# Mutations in a helical minibinder against PAI 1

The starting design was a 68-residue minibinder that laid two helices against its target, protease synthase and sporulation negative regulatory protein PAI 1.

Target sequence: MSEPVIRPARPDDAAALAVLGRQTFIDTFVTGFGIPYPTADLTMFLDASFNAEAITKKLAEPGAAWWVAEREGELLAFANAGPNTLPHPDGRASHAELRRLYVGKQAQGLGLGTKLLKISLDWMEAHSDGPLWIGVWSGNLKAQKLYAAYGFEKAGEYQYPVGAWMDDEFILRRG

Starting binder sequence: SKAFEQFIEQFEQILEMFFRILERIFKYFERKLKQGGSEEDFKEFLDLLERAFKAFFKKLEKLFEDAQ

This is the structural model for those sequences.
């Protein structure tokens, strides 16, 4: 019953972040949205993206920032922002991108998504020399509505690979 | 009514999501065909379609149940 605490991520969060990220991806995109990723492609993507070594490297990325929501030693949610990587023609690496904002299934309804978004946007505004950028799956209308409430608008599209499978993503821009 | 408008909005969202997923399944299979294509690729394609339809009808069933 304690309130979750939001804090910067630490290197020793990497294993827990990998578990949370993997399960949240499955719960959101596979179970929730029902995207029928080919099994081999999904497995390869999850294993490469959400393991302790991969997360450790991402936590150490220059210019990136990570936040976690924690309660009683358990990570409930996380957000990650850093230099822009989205392939919009007006985008530059000196701009800031919100790369992931994951709230675990069991932590839904606690307002953590909005809290993490606000903290991430404050950081991004302080570190971007131009617009702020978000990539979001084209079918994730709930997230798109949330980002629109914070001033983001669709500026482009790109494809995000899950192995050989390509998810259609929208590029959202603020500023 | 607000309840009816919410139902229609959710129905349209489920349809749009389904059609986007179908497009990705066909594009994925098209890419496999360009790489030579095999009987195993076609079986995978049929499996992906089946899973997409099951997810779609499960979402519709829940929508109609919630509208009761």
């Amino acid at each position: 019953m304690s309130e979750p605490v939001i804090r910067p991520a630490r290197p020793d969060d990497a294993a827990a972040l990998a578990v949370l990220g993997r399960q949240t991806f499955i719960d959101t995109f596979v179970t929730g949205f029902g995207i029928p990723y080919p099994t081999a492609d999904l497995t390869m993507f999850l294993d490469a993206s959400f393991n302790a070594e991969a997360i450790t490297k991402k936590l150490a990325e220059p210019g990136a920032a990570w936040w976690v929501a924690e309660r009683e030693g358990e990570l409930l949610a996380f957000a990650n922002a850093g230099p822009n990587t989205l392939p919009h023609p007006d985008g530059r690496a000196s701009h800031a991108e919100l790369r992931r904002l994951y709230v675990g299934k069991q932590a839904q309804g606690l307002g953590l998504g909005t809290k993490l978004l606000k903290i991430s946007l404050d950081w991004m505004e302080a570190h971007s020399d131009g617009p702020l950028w978000i990539g979001v799956w084209s079918g994730n209308l709930k997230a798109q509505k949330l980002y629109a409430a914070y001033g983001f608008e669709k500026a482009g599209e790109y494809q995000y690979p899950v192995g050989a499978w390509m998810d259609d993503e929208f590029i959202l821009r603020r500023g | 009514s607000k309840a009816f408008e919410q139902f229609i909005e959710q129905f349209e969202q489920i349809l749009e999501m389904f059609f986007r997923i179908l497009e990705r399944i066909f594009k994925y299979f098209e890419r496999k065909l360009k790489q030579g294509g095999s009987e195993e690729d076609f079986k995978e394609f049929l499996d992906l379609l089946e899973r997409a339809f099951k997810a779609f009808f499960k979402k519709l069933e829940k929508l109609f149940e919630d509208a009761q």

On binder helix 1, M17, I21 and I25 covered a hydrophobic patch formed by target F33, I35, P36, W137 and W165, while R24 paired with target D168. On helix 2, L48, R51 and K59 followed the target from G32 to P38. All structures and changes in binding were predicted computationally, not measured.

Each step mutated the best design so far, called the template.

## Step 1: M17L, R24V and L48W

Binder M17 lay against target F33 and W137, R24 against target W165, M166 and D168, and L48 against target P36 and P38. The triple mutant ranked far lower. It could not be placed reliably on the target, and no single mutation could be blamed.

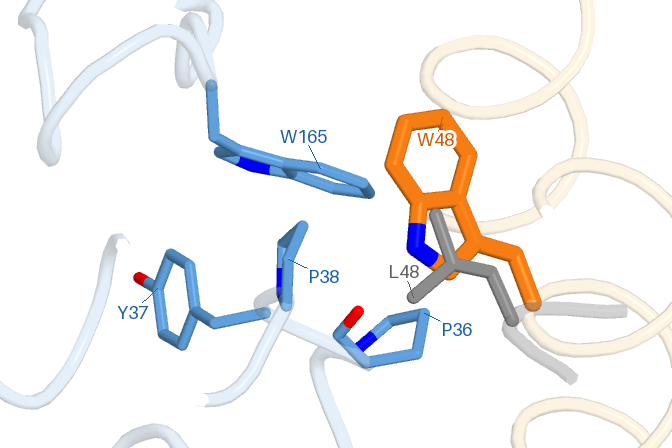
L48W beside target P36, Y37, P38 and W165, with the old side chain gray, the new one orange and target residues blue. Each close-up shows one of several predicted models, with close polar atoms joined by dashes; a bond that most other predictions lack is treated as absent in the text.

## Step 2: I21Q

Binder I21 sat among target I35, P36 and W137. Glutamine ranked lower. It only grazed those residues, and binder M17 left target F33, suggesting that a polar amide suited this hydrophobic patch poorly.

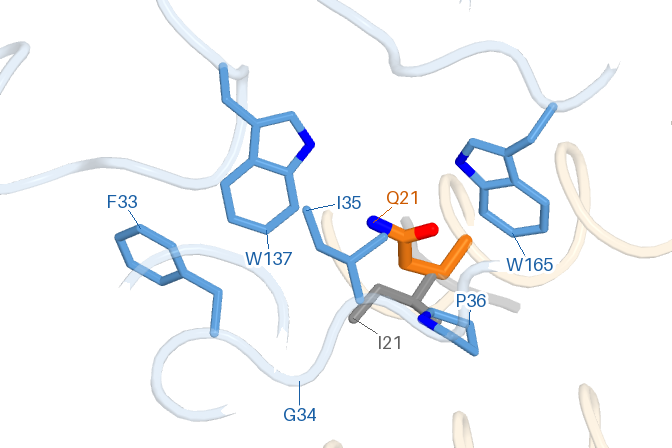
I21Q among target I35, P36, W137 and W165.

## Step 3: E16K

Binder E16 made only glancing contact with target L141. The lysine variant ranked higher and became the template. K16 had no stable partner, so any benefit was probably indirect: binder R20 gained a salt bridge to target D168 and A55 met target G34, although contacts with target F33 and I35 were lost.

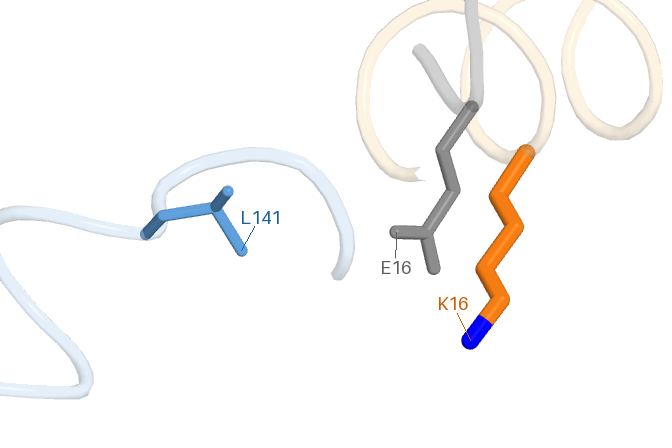
E16K near target L141.

## Step 4: R20K

Binder R20 rested on target S138 and F170 and formed salt bridges with target E157 and D168. Lysine ranked far lower. It merely brushed target S138, so positive charge alone appeared insufficient without arginine's longer reach and broad guanidinium group.

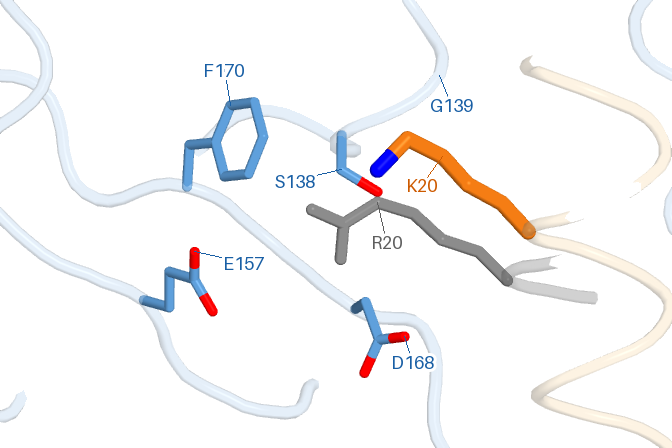
R20K with target S138, E157, D168 and F170.

## Step 5: R20L

Leucine replaced the same arginine, the partner of target E157 and D168. This design ranked lower. L20 skimmed target S138 and G139 and could form no salt bridges, a likely cause of the drop. The contacts did not explain why it fared better than lysine.

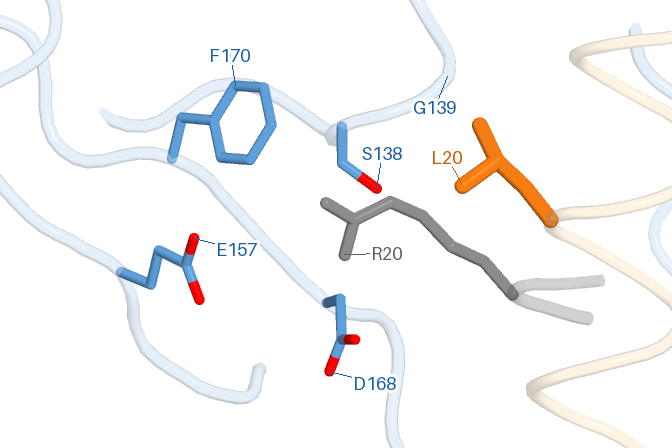
R20L with target S138, G139, E157 and D168.

## Step 6: Y28F, R51Y and A55D

Binder Y28 lay on target P38, A164 and W165 and hydrogen-bonded to target D41. Binder R51 bonded to the target backbone at P36 and Y37, and A55 touched target G34. Together the mutations ranked far lower, and no dependable pose emerged. Lost hydrogen bonds or a carboxylate crowded against the loop may have contributed.

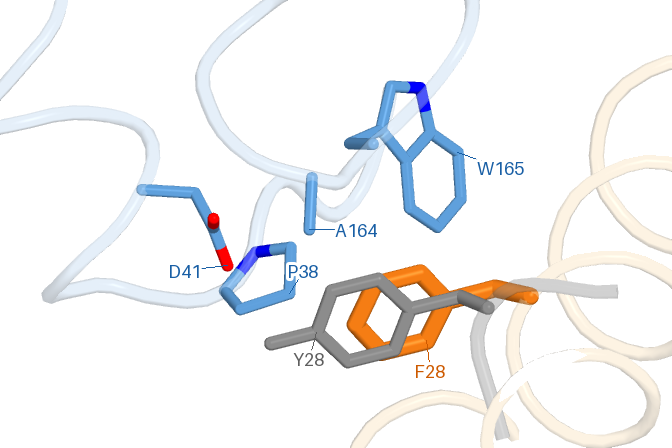
Y28F with target P38, D41, A164 and W165.

## Step 7: K59R

Binder K59 leaned on target F33 and hydrogen-bonded to the backbone of target G32. Arginine ranked higher and was carried forward. It stayed against F33 and bonded to that residue's backbone, while binder Y28 gained packing against target D41. The guanidinium may have suited the backbone carbonyls at this target helix end.

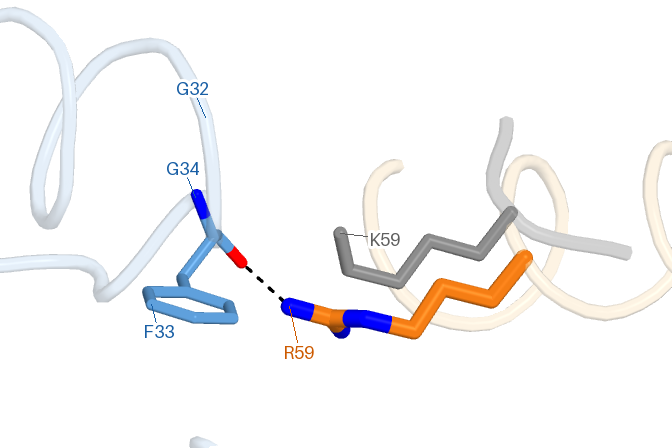
K59R beside target G32, F33 and G34.

## Step 8: R24Q

Binder R24 lay along target W165 and M166 and formed a salt bridge with target D168. Glutamine left the rank about unchanged, and the template was kept. Q24 hydrogen-bonded to target W137, D167 and the D168 backbone, but binder R20 lost its salt bridges. These gains and losses may have cancelled.

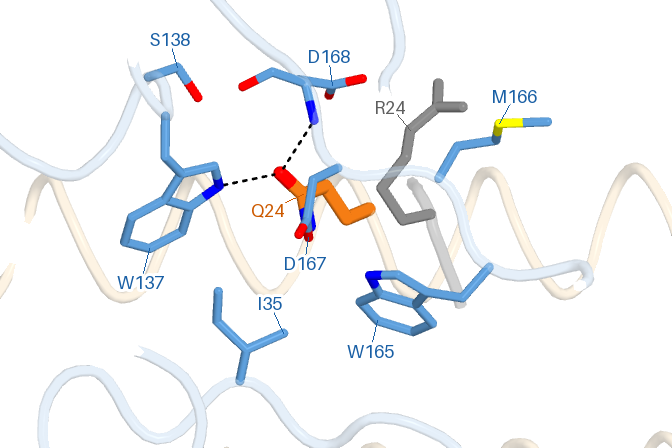
R24Q with target W137, W165, D167 and D168.

## Step 9: Y28F, L48Y and A52V

Binder Y28 bonded to target D41, L48 covered target P36 and P38, and A52 lightly touched target P36. The combination ranked far lower. Its placement was uncertain, and although larger side chains might have crowded the prolines, that effect could not be separated from losing the hydroxyl at position 28.

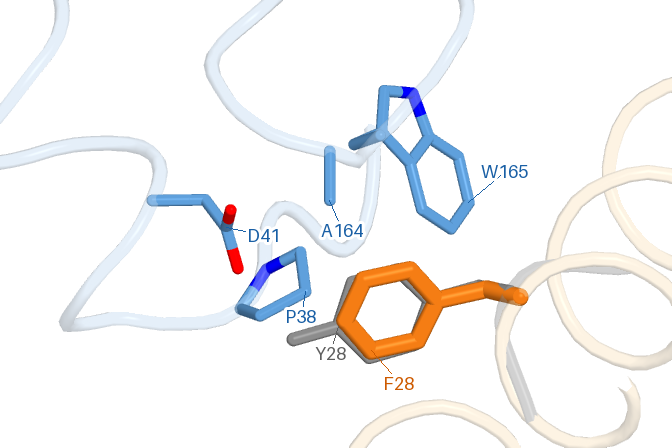
Y28F, overlaid on the template's pose, with target P38, D41, A164 and W165.

## Step 10: R24L, Y28L and L48V

Binder R24 and Y28 both contacted target W165 and had polar links to target D168 and D41, respectively, while L48 lay on target P36 and P38. This variant ranked far lower. V48 still reached the prolines, but L24 retained only target W165 and L28 only target A164. The helix 1 losses were a plausible cause, though none was isolated.

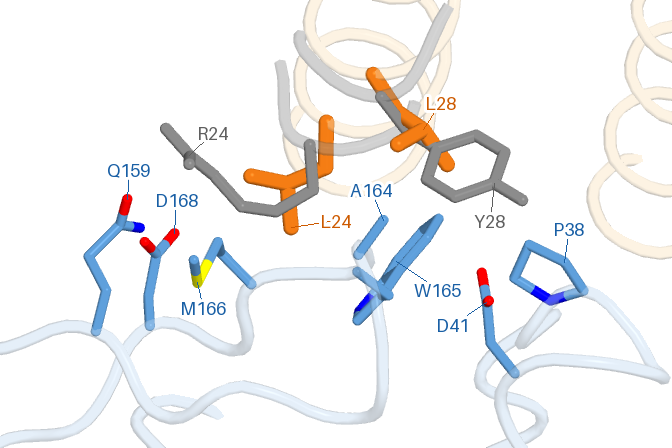
Y28L and R24L with target P38, D41, A164, W165 and D168.

## Step 11: I21Y, E44M and R51Y

Binder I21 and R51 touched target P36, R51 also bonded to the target Y37 backbone, and E44 grazed target P38. The resulting design ranked far lower and had no reliable pose. Bulky rings may have fitted the loop poorly, but the individual effects remained unknown.

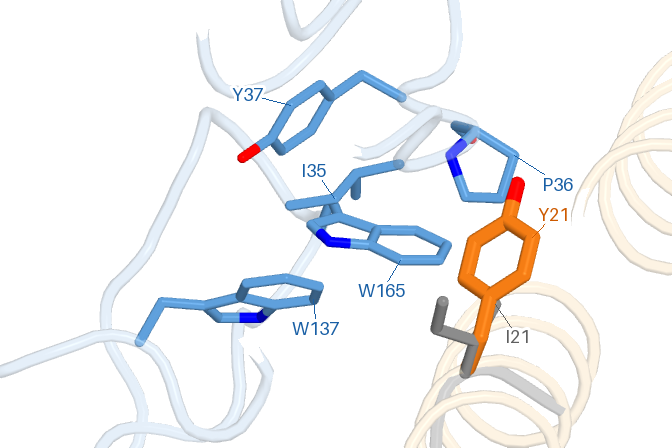
I21Y, overlaid on the template's pose, with target I35, P36, W137 and W165.

## Step 12: R20E

This mutation reversed the charge of binder R20, which paired with target E157 and D168. It ranked far lower. E20 hydrogen-bonded to target S138, but the salt bridges were gone, and the nearby target acids probably repelled it.

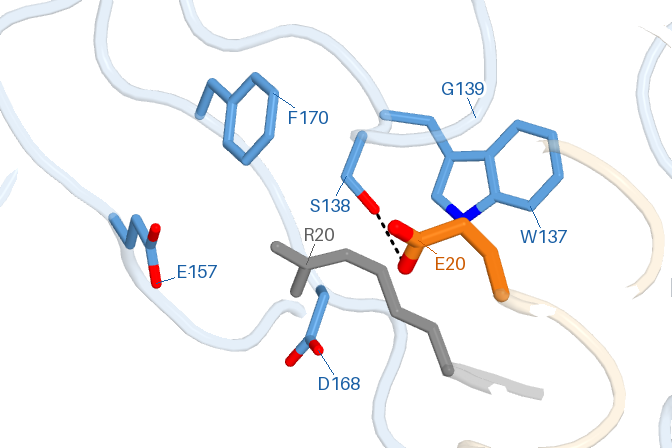
R20E with target S138, E157, D168 and F170.

## Step 13: R24N

Binder R24 spanned target W165, M166 and D168. With asparagine there, the design ranked far lower. Only the contact with target W165 survived at this position. One methylene shorter than glutamine, asparagine apparently could not reach the hydrogen-bond partners that compensated for losing arginine.

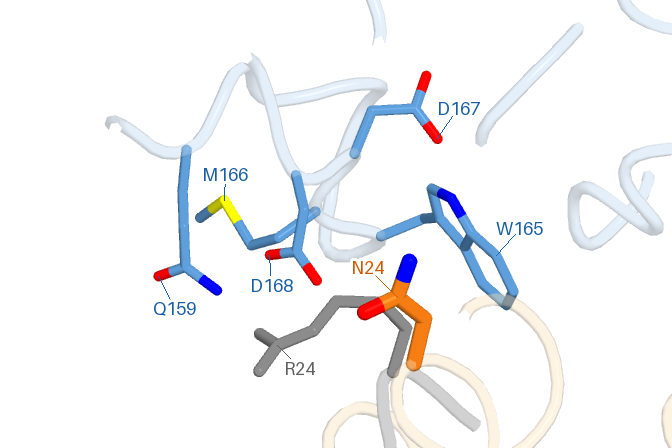
R24N with target W165, M166, D167 and D168.

## Step 14: R59Y

Binder R59 packed against target F33 and bonded to its backbone. Tyrosine ranked about level with it, so arginine stayed. Y59 reproduced both interactions, suggesting that a large hydrogen-bond donor could serve here without a charge.

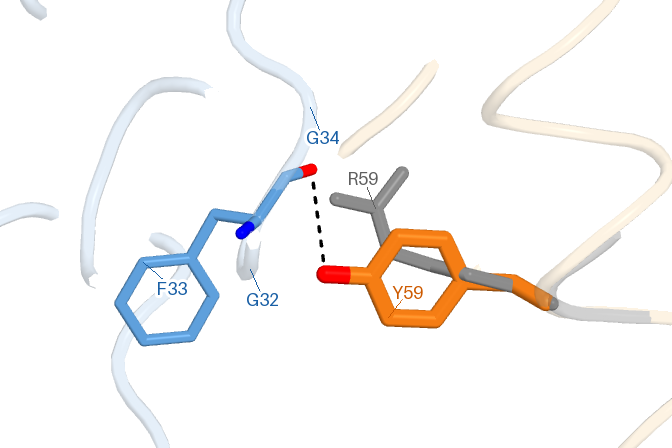
R59Y beside target G32, F33 and G34.

## Step 15: Q13E, M17A and R24Q

Binder Q13 touched target L141, M17 lay on target W137 and G139, and R24 paired with target D168. The triple mutant ranked higher and became the template. E13 added a salt bridge to target K145, as did binder E9, and A17 kept methionine's partners. Q24 again bonded to target W137, D167 and D168, while binder R20 lost its salt bridges. Because R24Q alone had been neutral, the gain probably required at least one of the other mutations.

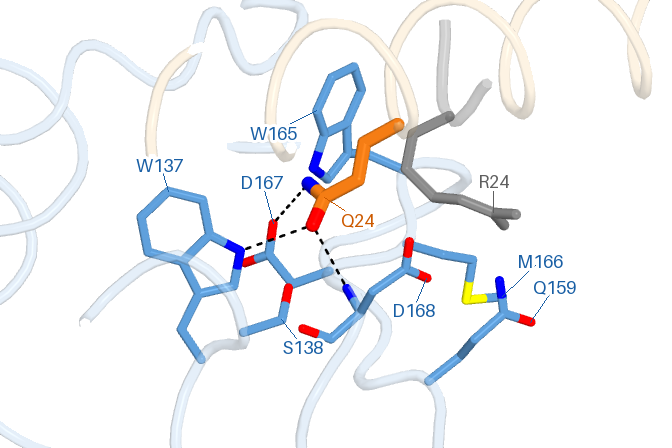
R24Q with target W137, W165, D167 and D168.

## Step 16: R20L

Binder R20 now touched only target S138 and G139. Leucine ranked about the same and was not adopted. It kept the contact with target S138. Unlike in step 5, there were no salt bridges to lose, which likely explained the tolerance.

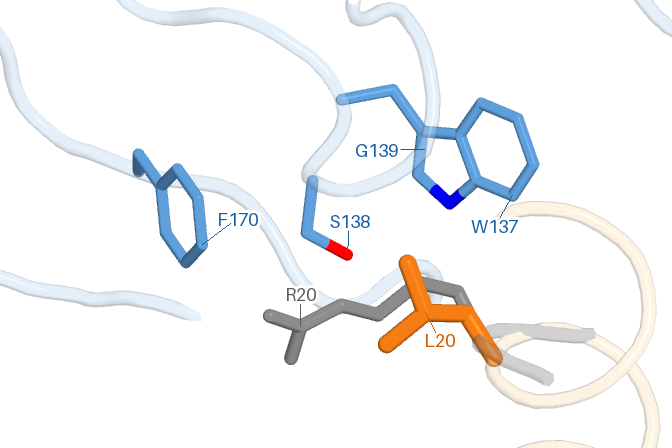
R20L with target W137, S138, G139 and F170.

## Step 17: A17Q

Binder A17 sat against target W137 and G139. The rank hardly moved with glutamine, and alanine remained. Q17 reached target F33 and bonded to the target G139 backbone, but binder E13 lost its salt bridge to target K145, possibly offsetting the gain.

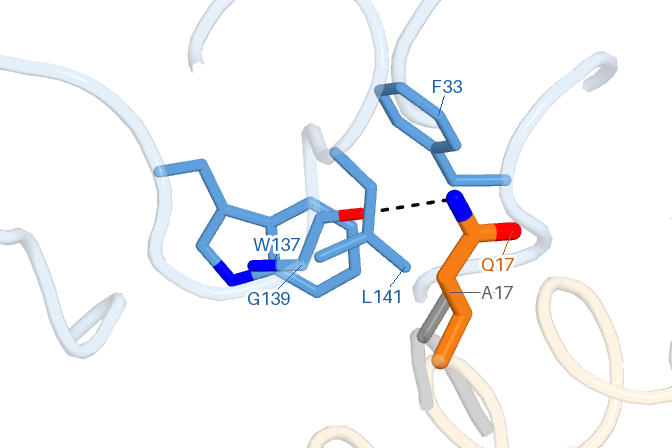
A17Q with target F33, W137, G139 and L141.

## Step 18: Q24E

Binder Q24 hydrogen-bonded to target W137, D167 and the D168 backbone. Glutamate ranked far lower. The binder adopted a different pose, with E24 barely reaching target M44. A carboxylate lacks the amide's hydrogen-bond donor and was probably repelled by the target aspartates.

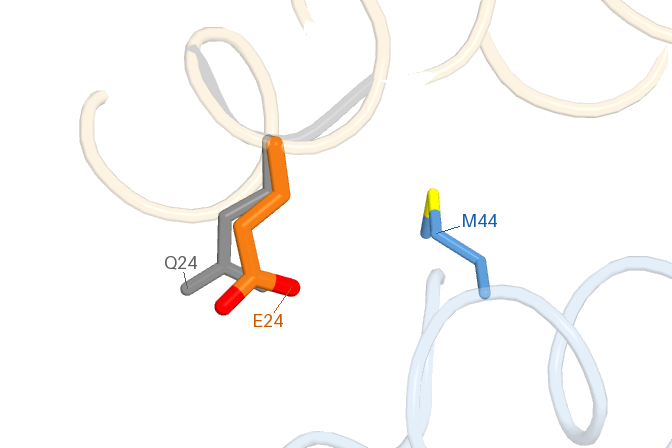
Q24E near target M44, with the template overlaid on the variant's pose.

## The resulting design and the target's preferences

The best design came from step 15, carried Q13E, E16K, M17A, R24Q and K59R, and ranked far higher than the start.

Final binder sequence: SKAFEQFIEQFEEILKAFFRILEQIFKYFERKLKQGGSEEDFKEFLDLLERAFKAFFKRLEKLFEDAQ

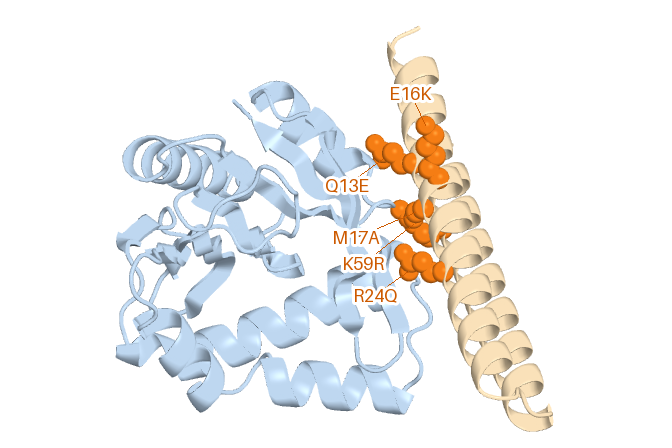
The final complex, with the target pale blue, the binder pale orange and side chains that differ from the start as orange spheres.

The predictions favored a hydrophobic center edged by polar contacts. Binder I21, I25, Y28 and L48 covered target I35, P36, P38, W137 and W165, and isoleucine was preferred to glutamine at position 21. Binder position 24 called for a hydrogen-bond donor with enough reach, glutamine or arginine. Position 20 favored arginine while it bridged to target E157 and D168, but accepted leucine once those bridges were absent.

At the edges, the best-ranked design placed E9 and E13 by target K145 and R51 on the target Y37 backbone. Arginine or tyrosine at binder position 59 suited target F33, and position 17 accepted alanine or glutamine. The predictions disfavored acids at binder positions 20 and 24, lysine at 20 and asparagine at 24. Every combination placing an aromatic ring at binder position 48 or 51, or replacing Y28, also ranked far lower, although none of those mutations was tested alone.